Target, a VOC family protein from Actinomycetes: MARLHDIVIDCARPAVTARFWAAALDGYAVAPYDDAELARLRALGIAGPEDDPTVLVEPRGVGPRLWCRLVPEPKRTRNRLHLDLVSPAPP

Starting minibinder: MDELDRAVLDLLREEPRSLWVEAAITIVLRRYQGIDPRVERFLEEMGPRVDLRFDEDGYVSGIGFDREEDFEESKRRAIEILEERLRQ

Here is the predicted structure of the unmutated complex.
């Protein structure tokens, strides 16, 4: 039996996309940048988290991890998968 | 919340059309349905042009587009709503 482990989200701006998902989804946050992560960025020649080509959004509980991955090429075909988000209605 | 509105606005401005940009338009419409009259105008004017889906309570739950121009106009309207809400 397989489990859904990761969902990869190809995007033009990984940090921007990651912050969107963290803000939009209950129970998700952009993975923190500790000293090890900052060292990883430096080793790759990346100026900082805003320019990270692979930003992780992780669940606090159960759920797949979301990877926002830089793909500069625009999408050329229609989506074959659609996501609808449901949130509490405004009061 | 201003944080969600800011994050959605940044996404709409900076990312090309994608599944999550389309979802972000839904978030704007749903957040301000019954609050901002620009949403009611959206539903009236864009409803015949786009695939709007609603939950059991009549709130927007999804949106789909056949034509690129309808996506672009819907995005423009969603940005306008957010810019006004954040300015206040």
């Amino acid at each position: 039996m397989a489990r859904l482990h990761d969902i990869v989200i190809d995007c033009a701006r990984p940090a921007v996309t990651a912050r969107f998902w963290a803000a939009a989804l209950d129970g998700y946050a952009v993975a923190p940048y500790d000293d090890a992560e900052l060292a990883r960025l430096r080793a790759l020649g990346i100026a900082g988290p805003e320019d990270d080509p692979t930003v992780l959004v992780e669940p606090r509980g159960v759920g797949p991890r979301l990877w926002c991955r830089l793909v500069p090429e625009p999408k050329r075909t229609r989506n074959r998968l659609h996501l609808d988000l449901v949130s509490p209605a405004p009061p | 919340m201003d944080e969600l509105d800011r994050a959605v606005l940044d996404l709409l401005r900076e990312e090309p059309r994608s599944l999550w940009v389309e979802a972000a338009i839904t978030i704007v419409l749903r957040r301000y349905q019954g609050i901002d009259p620009r949403v009611e105008r959206f539903l009236e004017e864009m409803g015949p042009r786009v695939d709007l889906r609603f939950d059991e309570d009549g709130y927007v739950s999804g949106i789909g587009f056949d034509r690129e121009e309808d996506f672009e106009e819907s995005k423009r309207r969603a940005i306008e709503i957010l810019e006004e809400r954040l300015r206040q």

All structures and effects on binding described here were computed, and none has been tested by experiment.

## Trial 1

With L11->R/E15->W in the binder's first helix and the following loop, the complex was predicted to be about as stable as before. Neither the starting design nor this variant could be placed reliably on the target, so no contacts could be compared. The starting design was retained.

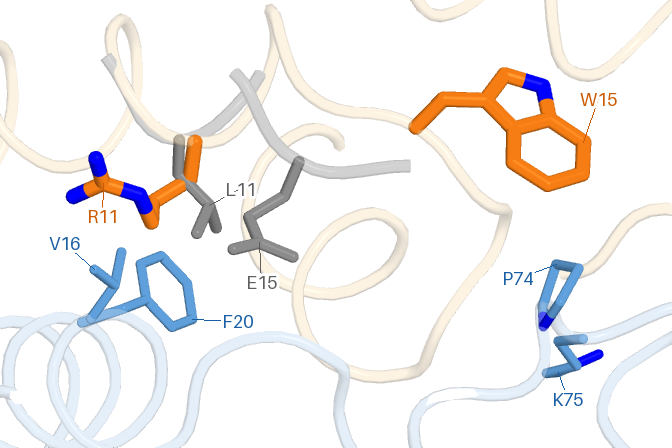
L11->R/E15->W near target V16, F20, P74 and K75, with the old binder laid onto the new pose, old side chains gray, new ones orange and target residues blue. These views use one predicted model apiece and draw its polar contacts as dashes; a bond that most other predictions lack is treated as absent in the text.

## Trial 2

Given L11->D, predicted binding dropped. A short, charged side chain replaced a hydrophobic one, but with the pose still uncertain, no contact explained the loss. The substitution was discarded.

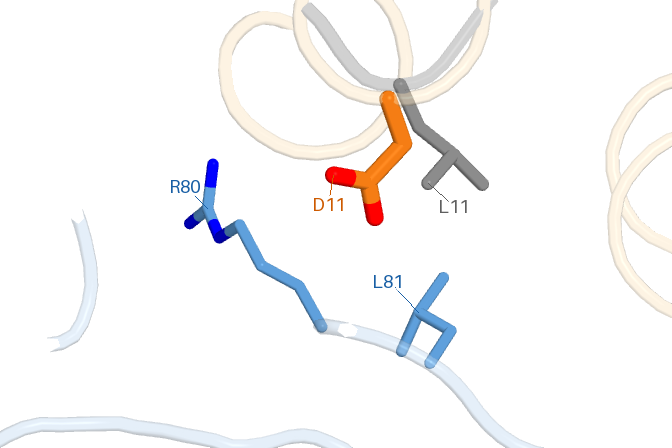
L11->D near target R80 and L81, with the old binder laid onto the new pose.

## Trial 3

For E14->V/E22->P, modeled binding moved in neither direction. The pair removed an acidic side chain from each of the binder's first two helices without producing a dependable pose, and was set aside.

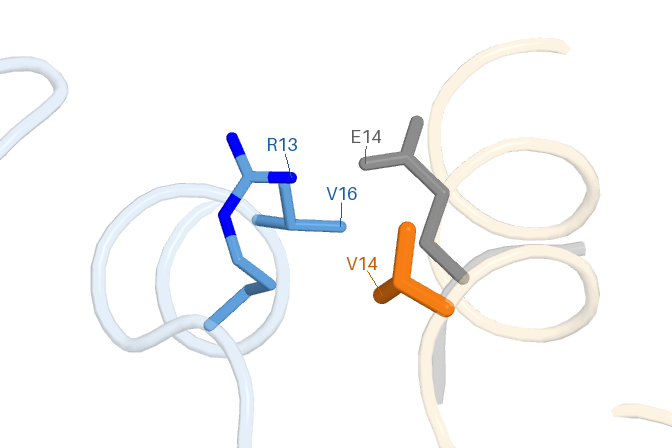
E14->V with target R13 and V16.

## Trial 4

The L4->I/E22->L variant showed a predicted loss relative to the starting design. It put a β-branched residue in the first helix and a hydrophobic one in the second. Its placement was too uncertain to suggest a cause, and it was dropped.

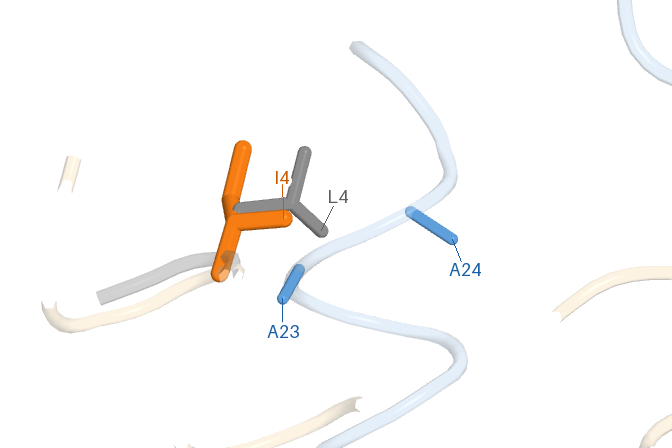
L4->I with target A23 and A24.

## Trial 5

Once the binder acquired V8->A/K75->R, the complex was expected to be roughly as stable as before. A defined pose did emerge, however, with binder A8 against target F20, while binder R75, in the fourth helix, made no lasting contact. The starting design remained the best design so far.

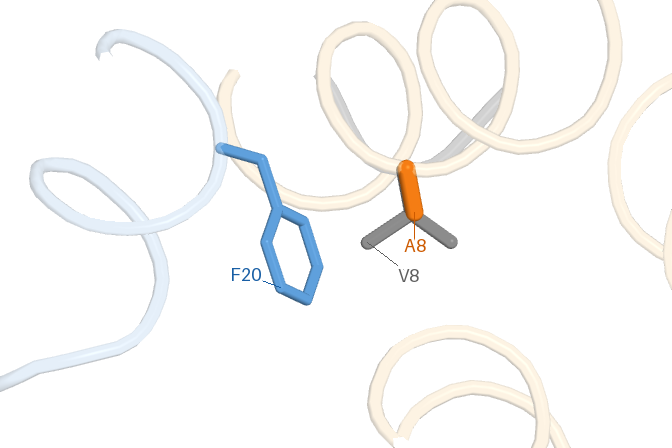
V8->A with target F20.

## Trial 6

Predicted binding fell with E15->W/I35->Y. Both substitutions put aromatic residues in binder loops, and without a reliable pose the loss could not be traced to either. Neither was kept.

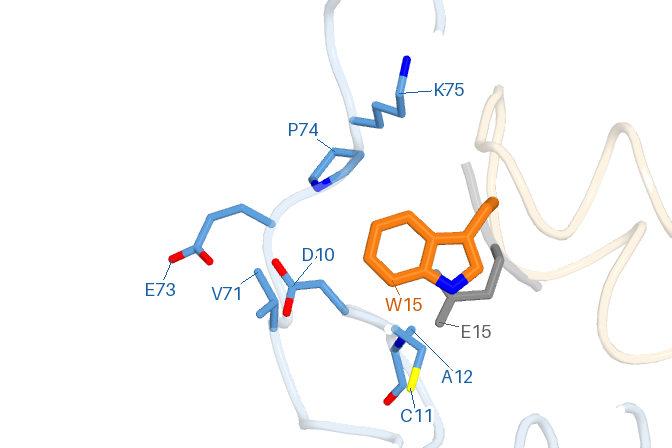
E15->W near target D10, C11, A12, V71, E73, P74 and K75, with the old binder laid onto the new pose.

## Trial 7

For V8->A/R30->L, the direction of modeled binding was upward. Binder A8 again met target F20, and L30, in the second helix, rested against target S87. Both variants with a defined pose shared A8, suggesting that a small residue let the first helix settle against the aromatic ring, although the gain belonged to the pair. This became the best design so far.

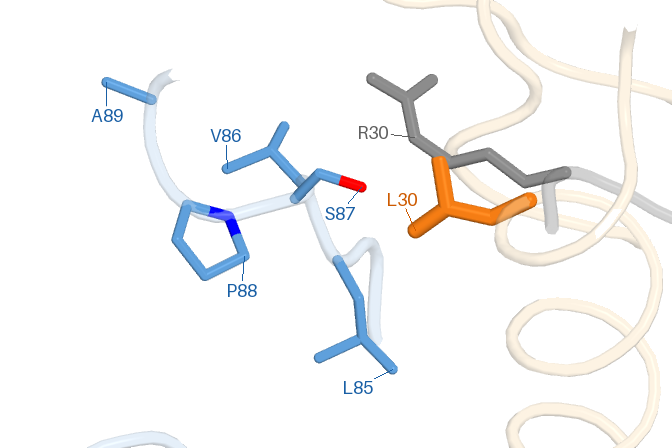
R30->L with target L85, V86, S87, P88 and A89.

## Trial 8

Examining R53->Q gave a predicted loss against the best design so far. R53, on the binder's first strand, had lain against target D84 and formed a salt bridge with it. Neutral glutamine could not supply that charge pairing, which probably explained why the pose became uncertain. Arginine stayed.

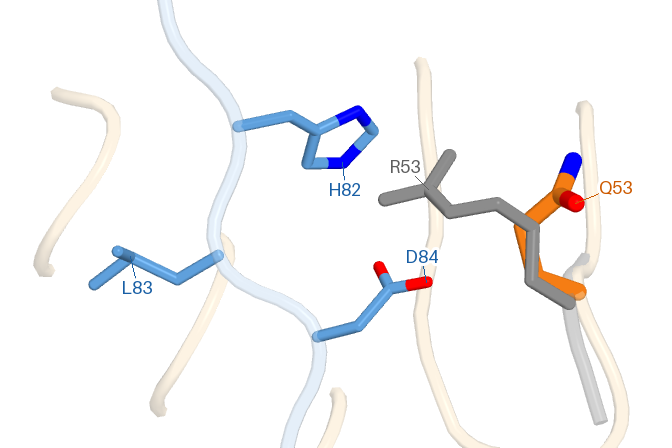
R53->Q with target H82, L83 and D84.

## Trial 9

With L11->Q/A23->G, the modeled stability of the complex was little changed. Binder Q11 kept leucine's contacts with target T17 and F20 and added a hydrogen bond to T17. In the second helix, binder A23 had rested on target W21, whereas glycine only grazed W21 and L85. Binder T26 gained contact with target L85, and binder L19 lost a backbone hydrogen bond to target N79. These changes may have offset one another, and the pair was not adopted.

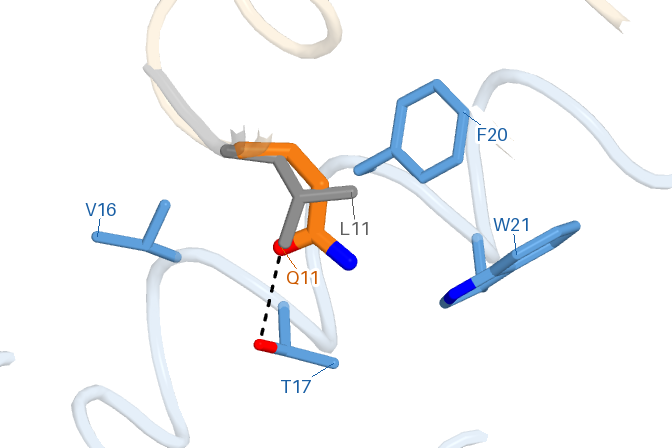
L11->Q with target V16, T17, F20 and W21.

## Trial 10

Given L11->Y/E15->K, predicted binding dropped sharply, and the pose became unreliable. Binder L11 had fitted against target T17 and F20. Binder E15 had lain along target C11, A12 and R13, hydrogen bonding to T17 and to the backbone of A12 and R13. Lysine could not accept hydrogen bonds as a carboxylate does, and tyrosine may have crowded the target helix, but their effects were not separated. Both were rejected.

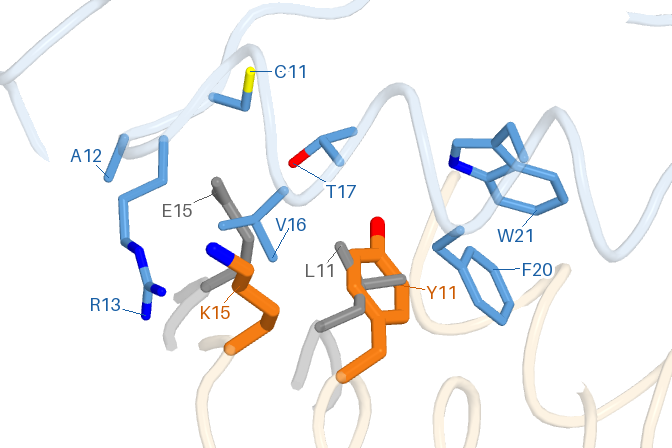
L11->Y/E15->K with target C11, A12, R13, V16, T17, F20 and W21.

## Trial 11

For A8->I, computed binding went down. Alanine had sat against target F20, whereas isoleucine, like the original valine, left the binder without a settled position. The likely reading was that this site had too little room for a β-branched side chain. Alanine was retained.

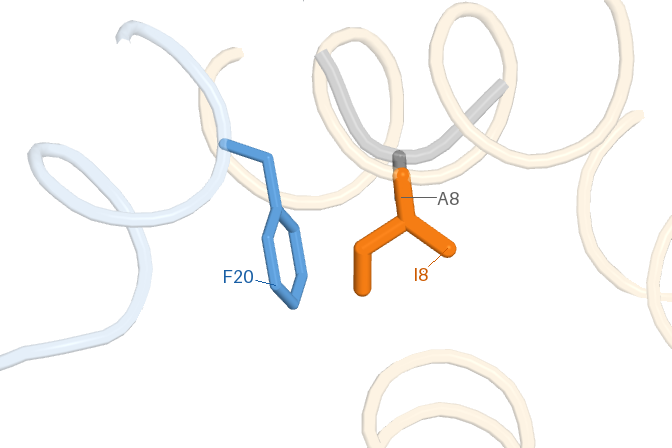
A8->I with target F20.

## Trial 12

The S61->V/A78->L variant showed a predicted gain over the best design so far. Binder residue 61, on the second strand, kept its main-chain hydrogen bond with target L85, and valine added contact with target D84. Binder residue 78, in the fourth helix, had no persistent target contact before or after. Valine suits strands and leucine suits helices, so either might have steadied the fold. Both were carried forward.

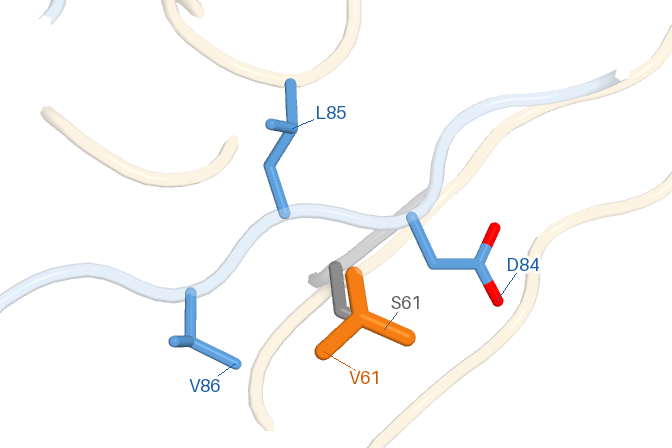
S61->V with target D84, L85 and V86.

## Trial 13

When the binder acquired L30->R/V61->S, the complex was predicted to be about as stable as before. Binder R30 kept leucine's contact with target V86 and exchanged packing against S87 for a hydrogen bond. Binder S61 lost contact with target D84 but kept the main-chain bond to L85. Unless the two reversions compensated for each other, neither hydrophobic side chain was essential. L30 and V61 stayed in place.

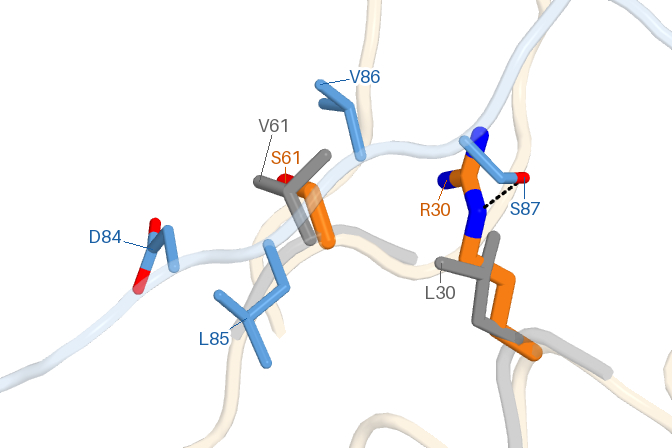
L30->R/V61->S with target D84, L85, V86 and S87.

## Trial 14

Predicted binding rose with I27->V. In the binder's second helix, isoleucine had touched target F20, W21, A24 and L85, and valine kept all but L85. Because the gain came with less contact, the shorter side chain may simply have fitted this hydrophobic patch more comfortably. V27 was carried forward.

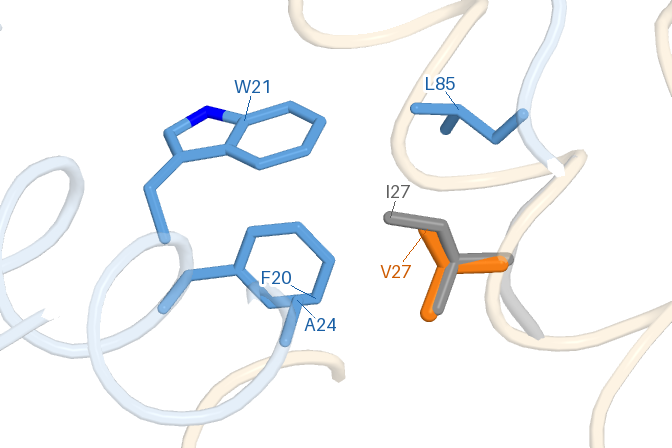
I27->V with target F20, W21, A24 and L85.

## Trial 15

For W20->S/L30->R, modeled binding moved upward. Binder W20, early in the second helix, had reached target I7, I9, W21 and L83. Serine retained only W21, but now hydrogen bonded to it. Binder R30 kept contact with target V86 and gave up S87.

Elsewhere, binder L11 gained contact with target V16, and binder R17 with target R78. Binder S18 took over the backbone hydrogen bond to target N79 from L19, which also lost its packing against N79 and L81. Removing the bulky ring may have let the helix reseat, although that substitution was never tried alone. Both were kept.

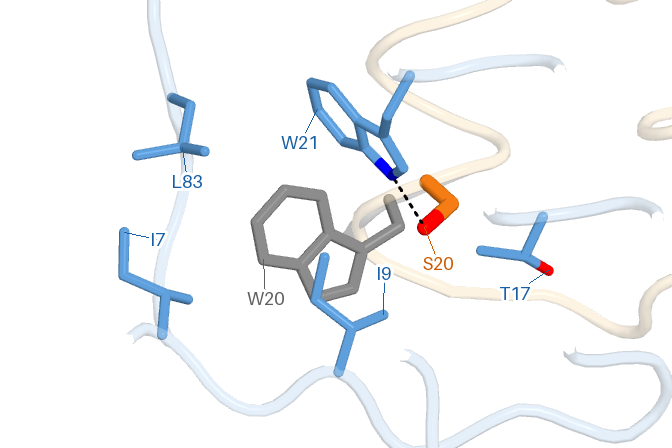
W20->S with target I7, I9, T17, W21 and L83.

## Trial 16

Examining E15->Y/V61->Y gave a large predicted loss relative to the best design so far. Binder Y15 still touched target C11 and A12 and bonded to the A12 backbone, but lacked glutamate's interactions with R13 and T17. Binder Y61 touched target D84 and V86, losing valine's contact and main-chain bond with L85.

Binder E14, P16 and L19 also lost contact with target R13, P74 and H82, respectively, although L19 regained its bond to N79. Either ring could have disturbed the fit, and the pair was discarded.

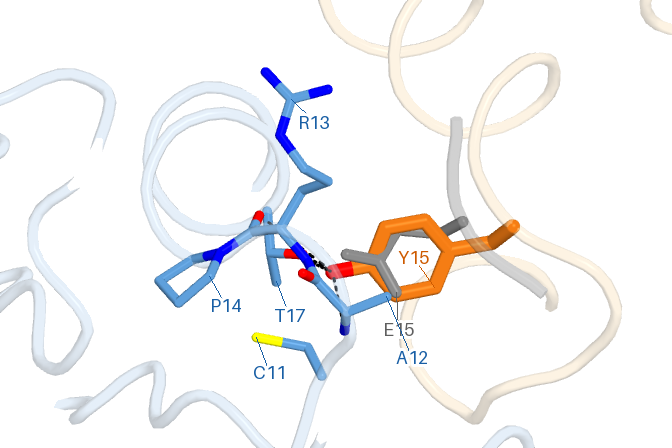
E15->Y with target C11, A12, R13, P14 and T17.

## Trial 17

With L19->F, the complex was predicted to be more stable. Leucine, at the start of the binder's second helix, had touched target H82 and L83. Phenylalanine kept L83 and exchanged H82 for W21 and N79, plausibly filling the space beside the target tryptophan better.

In the adjoining binder loop, P16 gained contact with target A12, and R17 met target K75 with a main-chain hydrogen bond. Binder A7 lost contact with target F20, and E15 lost its packing against target R13 and its bond to T17, so these appeared dispensable. F19 was kept.

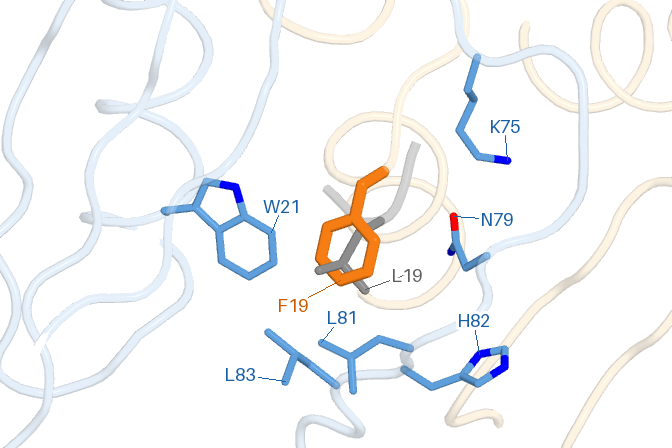
L19->F with target W21, K75, N79, L81, H82 and L83.

## What the predictions favored

The best design overall carried V8->A/L19->F/W20->S/I27->V/S61->V/A78->L, with position 30 back at arginine. It had a well-defined modeled interface and far better predicted binding than the starting design.

Final sequence: MDELDRAALDLLREEPRSFSVEAAITVVLRRYQGIDPRVERFLEEMGPRVDLRFDEDGYVVGIGFDREEDFEESKRRLIEILEERLRQ

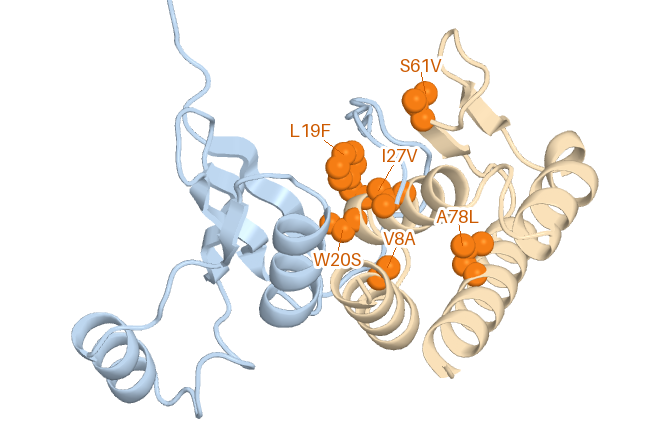
The whole final complex, with the target pale blue, the binder pale orange and side chains that differ from the start as orange spheres.

The predictions favored a close hydrophobic fit around target F20 and W21. Binder L4, A8, L11, A24 and V27 gathered around F20, while binder F19, S20 and A23 met W21. Single substitutions supported alanine at binder position 8, valine at 27 and phenylalanine at 19. A small polar residue at 20 was favored only as part of a pair, and position 30 accommodated either leucine or arginine.

Polar interactions surrounded this center. The best supported was the salt bridge from binder R53 to target D84, beside the contact made by binder V61. Binder E15 hydrogen bonded to the backbone of target A12 and R13, and no variant replacing it improved the prediction, although each carried a second substitution. The final model also paired binder E14 with target R13, binder E22 with target K75, and binder D51 and D66 with target R78, though none of these salt bridges was tested in isolation.

The predictions argued against extra bulk at binder positions 8 and 27, aspartate at 11, and loss of the positive charge at 53. Less directly, they warned against tyrosine at 11 or 61 and against lysine or an aromatic residue at 15.